# Mutating a minibinder against a UPF0102 protein

The target is UPF0102 protein SAMN04488068_2930, from Gammaproteobacteria: MKGADAEDRALHYLQRQGLTLVRRNFRARGGEIDLVMRERDLLVLVEVRKRSSARYGDAAESVDARKRGRIVLAARWLLMQQPALARLATRFDVIAIDGDDRINWIRAAFDAGD

The starting binder has 74 residues: MSKEERRELVEEYRKLFRKYEGDPKKLAKEVEDEDLAIFIENVAEVFANYVPGPVFLDEDLELLRRIIEEVEKR

Predicted structure:
Amino acid sequence: MKGADAEDRALHYLQRQGLTLVRRNFRARGGEIDLVMRERDLLVLVEVRKRSSARYGDAAESVDARKRGRIVLAARWLLMQQPALARLATRFDVIAIDGDDRINWIRAAFDAGD
Amino acid sequence: MSKEERRELVEEYRKLFRKYEGDPKKLAKEVEDEDLAIFIENVAEVFANYVPGPVFLDEDLELLRRIIEEVEKR
């Protein structure tokens, strides 16, 4: 997958929807977050996925428990680093880009405890 | 690990960090593991924006100990 291209497209799509970029490609030991966005009073943590085939399925189903754990771990570090963000409610979204380059934005794709 | 032991370890790490002028990049050069270097930078950002209080997890504390040990060997 061309990660940088897919992330760029996801970022621009979300910005057209009114979200603002907080941080991109946040790294912590053991985890990472592709896009950290803000939608009004929500902190939106986005995983960008591109499917290389015409497989069916919910993009949330393609984010397995291990990957979800890595995203949640990175979110812990992000919020410890930027306490002002900790006051916002957090939502985990997925941007899935299918084989036809269609963007599917799945709000609240999973919870921290899933 | 007891609350006192956790605080002592964190304070030992803070002393080391101050020895490197509070610069995570200088301290990170003293370790060979890139993931550990990322961890050093993560912790530094917490220190920069943090009022004393957040509890490091046990595995975070072990990484702090490992950093201290690696740096003191040099």
């Amino acid at each position: 997958m061309k990660g940088a291209d897919a992330e760029d497209r996801a970022l621009h799509y979300l910005q057209r929807q009114g979200l603002t970029l907080v941080r991109r490609n946040f790294r912590a030991r053991g985890g990472e977050i592709d896009l950290v966005m803000r939608e009004r009073d929500l902190l939106v943590l986005v995983e960008v996925r591109k499917r290389s085939s015409a497989r069916y399925g919910d993009a949330a189903e393609s984010v397995d428990a291990r990957k979800r754990g890595r995203i949640v771990l990175a979110a812990r570090w992000l919020l410890m680093q930027q306490p002002a963000l900790a006051r916002l409610a957090t939502r985990f979204d997925v941007i899935a880009i299918d084989g036809d380059d269609r963007i599917n934005w799945i709000r609240a794709a999973f919870d921290a405890g899933d | 690990m007891s609350k006192e032991e956790r605080r002592e370890l964190v304070e030992e790490y803070r002393k080391l960090f101050r020895k490197y002028e509070g610069d995570p990049k200088k301290l990170a050069k003293e370790v060979e593991d890139e993931d550990l270097a990322i961890f050093i930078e993560n912790v530094a950002e917490v220190f920069a924006n943090y009022v004393p209080g957040p509890v490091f997890l046990d595995e975070d504390l072990e990484l702090l100990r490992r950093i201290i040990e690696e740096v003191e060997k040099r």

The site spans the target's strand residues Arg27 and Ala28, loop residue Arg29, and helical residues Arg76, Trp77, Met80 and Gln81, with Pro83 nearby. The binder meets it with helix 2, the following loop and helix 3. Residues belong to the binder unless marked as the target's.

All structures and changes in binding here come from computation, not experiment. Each trial mutates the template, the best design so far, and is compared with it.

Trial 1. Asn42 to Lys and Val46 to Tyr alter helix 2. Asn42 hydrogen-bonds to the target's backbone at Arg27 and Arg29, while Val46 rests against the target's Trp77, Met80 and Gln81. The predicted loss is large, and no reliable complex emerges. Lysine probably cannot reproduce the short amide's bonds, and tyrosine may be too bulky.

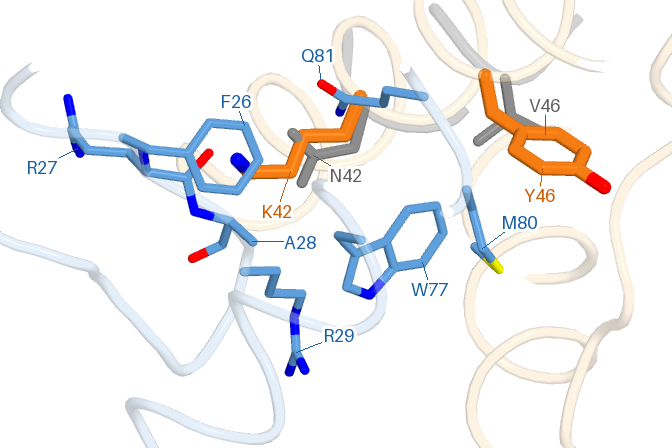
Asn42 to Lys and Val46 to Tyr are overlaid on the template's pose near the target's Arg27, Arg29 and Trp77, with old side chains gray, new ones orange and target residues blue. Here and below, any dashes link polar atoms that lie close in one sampled model; only those that persist from model to model count as bonds in the text.

Trial 2. Ile38, lying against the target's Arg27 and Ala28, changes to Pro, and Glu45, touching the target's Gln81, to Asp. The variant ranks far worse, with its placement uncertain. Proline may disrupt helix 2, and the shorter aspartate also suits helices less well.

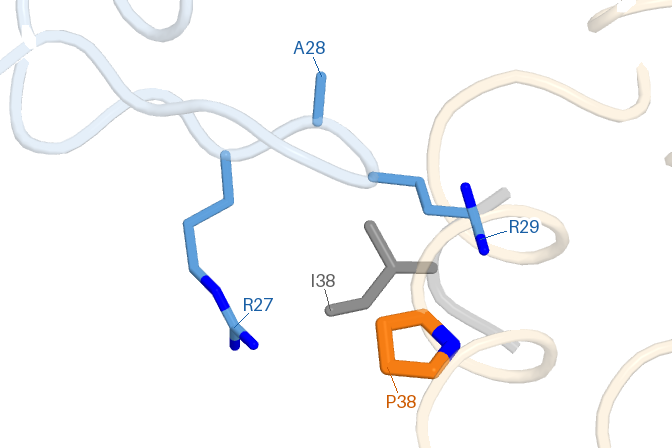
Ile38 to Pro is overlaid on the template's pose beside the target's Arg27, Ala28 and Arg29.

Trial 3. Glu8 to Arg in helix 1 accompanies Pro54 to Val in the loop. Neither original residue consistently touches the target. The modelled interaction gets stronger, and this variant becomes the template. Arg8 stays clear, Val54 grazes the target's Met80, and Asn49 loses its packing against the target's Pro83. The new nonpolar contact may help, but neither mutation is tested alone.

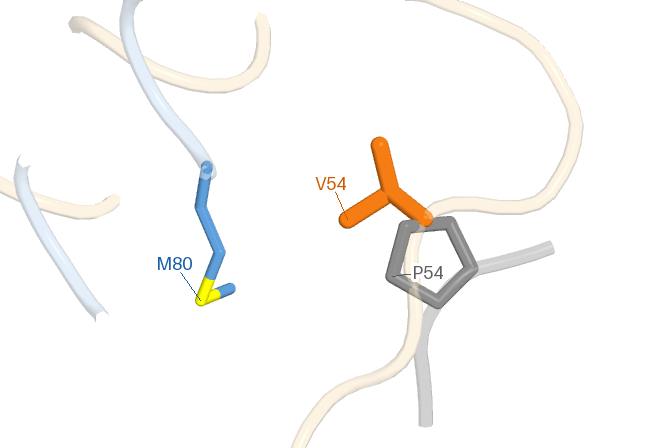
Pro54 to Val is shown with the target's Met80.

Trial 4. Glu12 to Lys changes a helix 1 residue with no lasting target contact, and Val51 to Arg a loop residue resting on the target's Pro83. Together they are predicted to impair binding severely. No dependable arrangement is found, leaving it unclear which new positive charge, if either, is responsible.

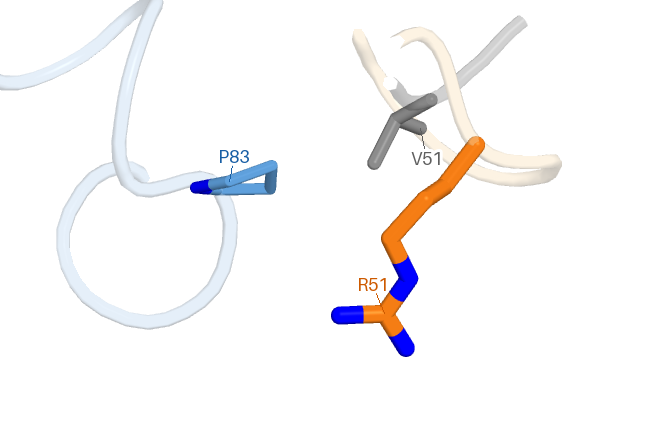
Val51 to Arg is shown with the target's Pro83.

Trial 5. Glu12 to Lys returns with Asp60 to Glu in helix 3. Glu12 is off the interface, and Asp60 now just brushes the target's Trp77. The pair is computed to be very unfavorable, and the binder's position is unresolved. Since lengthening an acid is a modest change, some suspicion falls on Lys12.

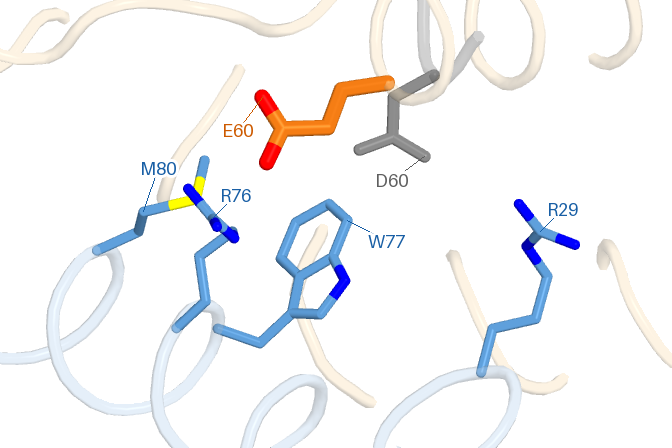
Asp60 to Glu is overlaid on the template's pose near the target's Arg29, Arg76 and Trp77.

Trial 6. Glu12 to Lys is paired with Glu70 to Arg in helix 3, both at positions without stable target contacts. The result ranks far worse, with no trustworthy complex. Contacts do not explain this, though reversing two charges might disturb the binder's fold or repel the arginine-rich site.

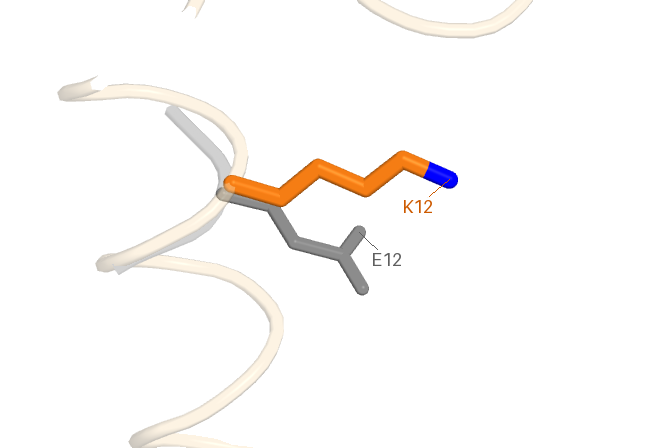
Glu12 to Lys is overlaid on the template's pose, with no target residue near enough to draw.

Trial 7. Asp35 to Glu alters a helix 2 contact with the target's Arg29, and Val51 to Pro the loop's contact with the target's Pro83. A large predicted loss follows, without a well-defined docking position. Proline may constrain the loop awkwardly, or the longer acid may fit poorly.

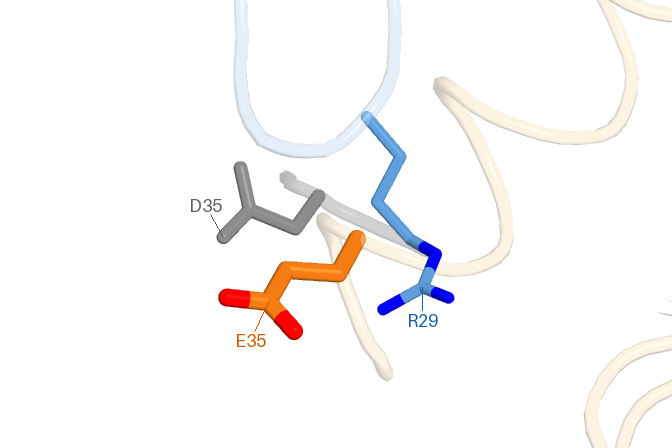
Asp35 to Glu is overlaid on the template's pose beside the target's Arg29.

Trial 8. Val55 to Lys in the loop joins Asp60 to Glu. The old residues lightly touch the target's Met80 and Trp77, respectively. The modelled interaction gets weaker. Glu60 forms a salt bridge with the target's Arg76 and packs against the target's Trp77, while Lys55 skims that same arginine. However, the binder shifts: Asn42 and Val46 lose contacts with the target's Gln81, and Phe56 with the target's Met80. These losses plausibly outweigh the salt bridge.

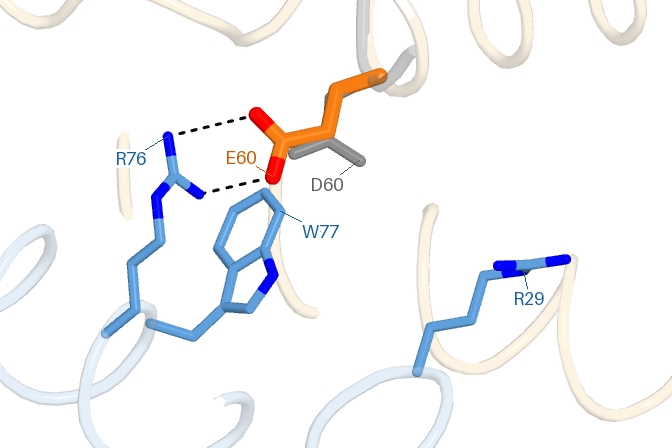
Asp60 to Glu is shown with the target's Arg29, Arg76 and Trp77.

Trial 9. Leu57 to Asp in the loop and Leu63 to Glu in helix 3 replace residues lying against the target's Arg76 and Arg29, respectively. Predicted binding is greatly impaired, and no convincing complex forms. Although acids complement arginine's charge, the leucines may be needed to cover its hydrocarbon stem or support the binder's fold.

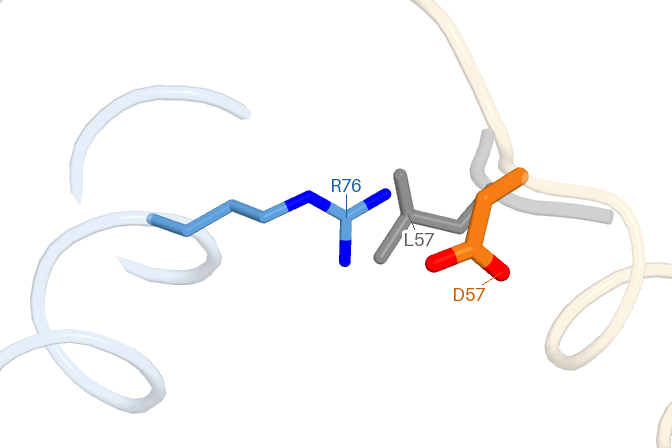
Leu57 to Asp is shown with the target's Arg76.

Trial 10. Pro24 to Phe, away from the interface in helix 1, is combined with Val51 to Arg, where valine meets the target's Pro83. The predicted gain is large, making this the new template. Phe24 has no steady target contact, and Arg51 keeps valine's partner. Val54 settles against the target's Met80, while Asn42 gives up a hydrogen bond to the backbone of the target's Gln81. Better loop seating may contribute, but the credit cannot be divided. Arg51 also appeared in trial 4, so its companion mutation seems to matter.

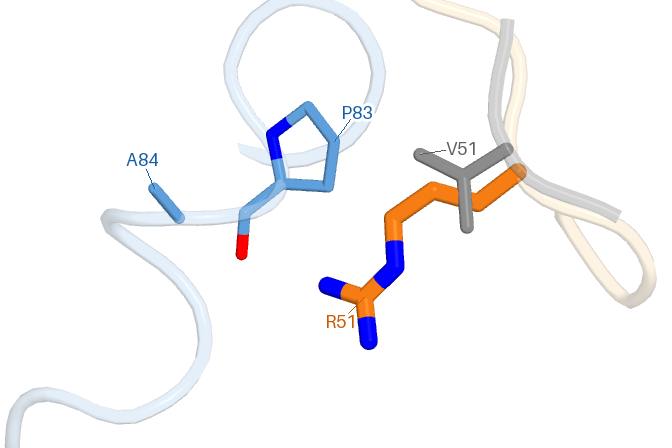
Val51 to Arg is shown with the target's Pro83 and Ala84.

Trial 11. Glu45 to Met and Arg51 to Met remove charged residues touching the target's Gln81 and Pro83, respectively. The variant ranks far worse and cannot be placed reliably. This edge of the interface may need polar groups that remain comfortable in water.

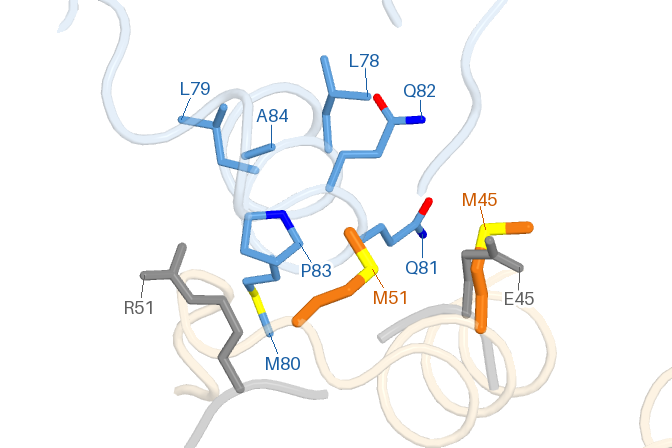
Glu45 to Met and Arg51 to Met are overlaid on the template's pose near the target's Met80, Gln81 and Pro83.

Trial 12. Val43 to Lys in helix 2 and Asp60 to Ile change two residues now packed against the target's Trp77. The modelled interaction gets much weaker, with no settled binding geometry. Burying lysine's charge is probably costly, and losing an acid near the target's arginines may add to that.

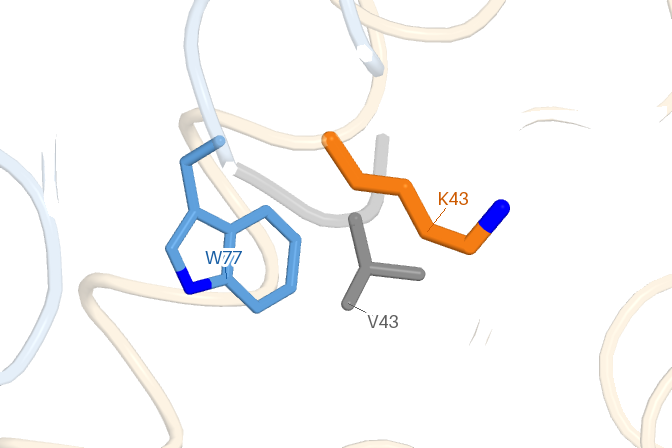
Val43 to Lys is overlaid on the template's pose beside the target's Trp77.

Trial 13. Ile38 to Leu and Val46 to Ile make small changes against the target's Arg27 and Ala28, and its Trp77, Met80 and Gln81, respectively. They are computed to be strongly unfavorable. Both positions retain their partners, but Val54 loses the target's Met80 and Phe56 the target's Trp77. Even a little extra bulk or altered branching on helix 2 may unseat the loop.

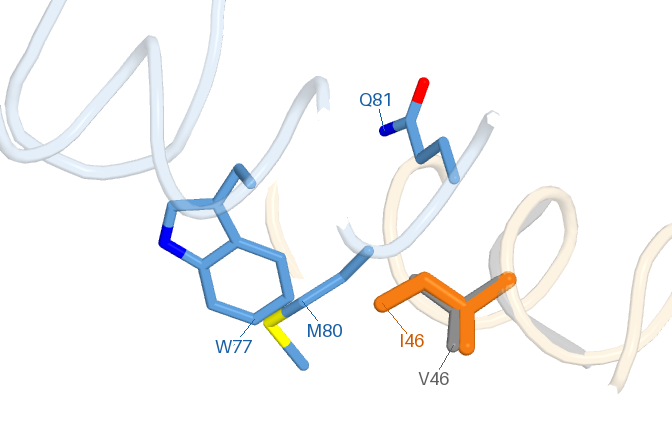
Val46 to Ile is shown with the target's Trp77, Met80 and Gln81.

Trial 14. Asp35, now only grazing the target's Arg29, changes to Arg, and Leu57, against the target's Arg76, to Phe. This brings a large predicted loss and an uncertain complex. Arg35 may repel the target's arginine, and the ring may fit less well than leucine.

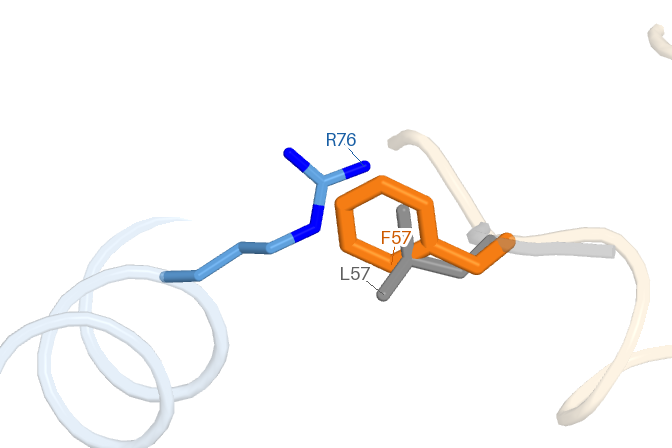
Leu57 to Phe is overlaid on the template's pose beside the target's Arg76.

Trial 15. Leu57 to Ala and Leu63 to Phe resize the residues covering the target's Arg76 and Arg29, respectively. The design ranks far worse. Ala57 loses contact, while Phe63 keeps the target's Arg29, which gains a salt bridge from Asp60. Val54 and Phe56 both leave the target's Met80, suggesting again that a salt bridge does not repay lost packing.

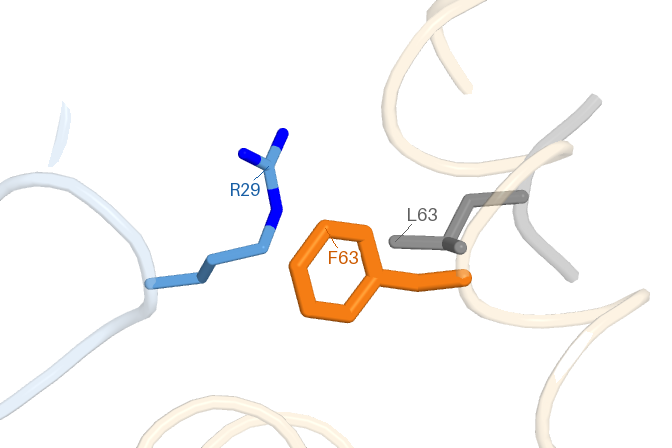
Leu63 to Phe is shown with the target's Arg29.

Trial 16. Val43 to Ala shrinks a contact with the target's Trp77, and Phe56 to Arg replaces a loop ring resting on the target's Trp77 and Met80. The pair is predicted to impair binding sharply, and no credible arrangement results. Both mutations probably strip nonpolar cover from the tryptophan.

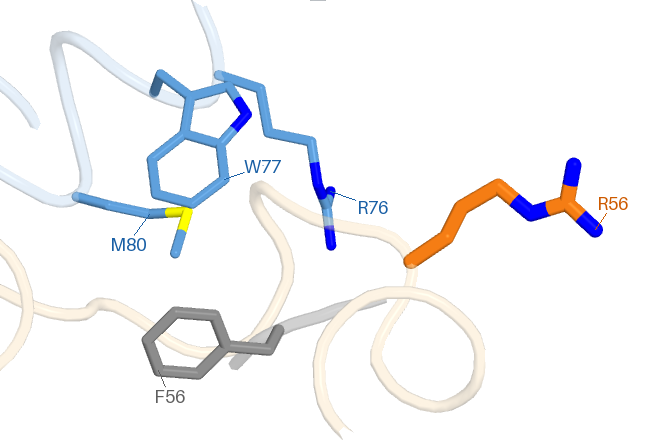
Phe56 to Arg is overlaid on the template's pose near the target's Arg76, Trp77 and Met80.

Trial 17. Glu45 to His and Val54 to Phe change residues touching the target's Gln81 and Met80, respectively. The modelled interaction gets much weaker. Both contacts persist, and Phe54 also reaches the target's Pro83, so contacts alone do not explain the result. Losing the acid or crowding the loop are possible causes.

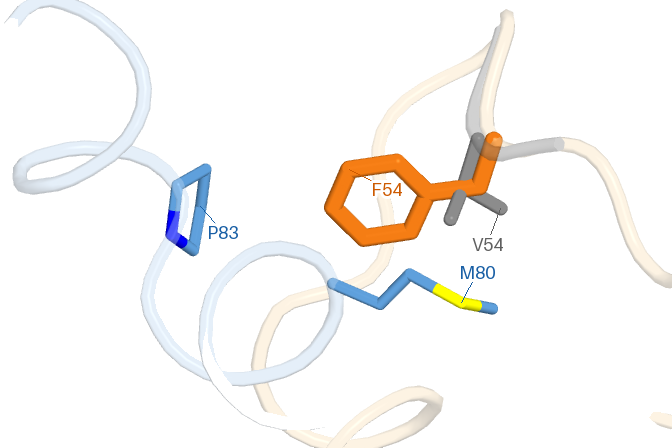
Val54 to Phe is shown with the target's Met80 and Pro83.

The best design comes from trial 10 and ranks far better than the start, with a confidently modelled interface. It carries Glu8 to Arg, Pro24 to Phe, Val51 to Arg and Pro54 to Val: MSKEERRRLVEEYRKLFRKYEGDFKKLAKEVEDEDLAIFIENVAEVFANYRPGVVFLDEDLELLRRIIEEVEKR

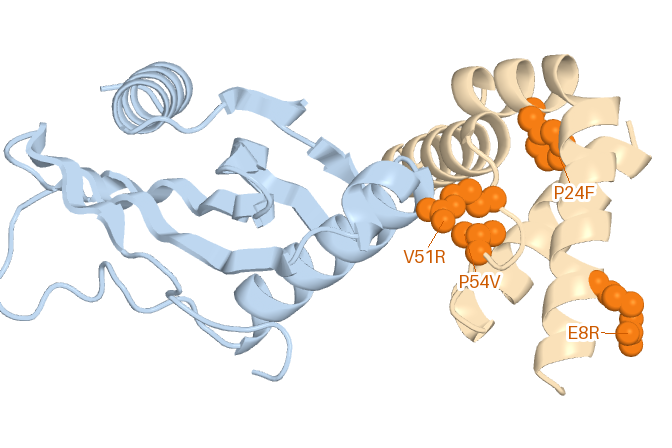
The final complex shows the target in pale blue, the binder in pale orange and side chains that differ from the start as orange spheres.

The predictions favor closely fitted nonpolar cover for the target's Trp77 and Met80, supplied by aromatic Phe39 and Phe56 and compact valines at 43, 46 and 54. They favor aliphatic side chains along the target's arginines: Ile38 at Arg27, Leu63 at Arg29 and Leu57 at Arg76. Short amides at Asn42 and Asn49 bond to the target's backbone, while charged Glu45, Arg51 and Asp60 complete the interface.

Because mutations came in pairs, individual preferences remain inferences. The predictions argue against adding bulk or charge to the nonpolar center, putting proline in helix 2, reversing Glu12's charge, or trading the loop's packing for a salt bridge.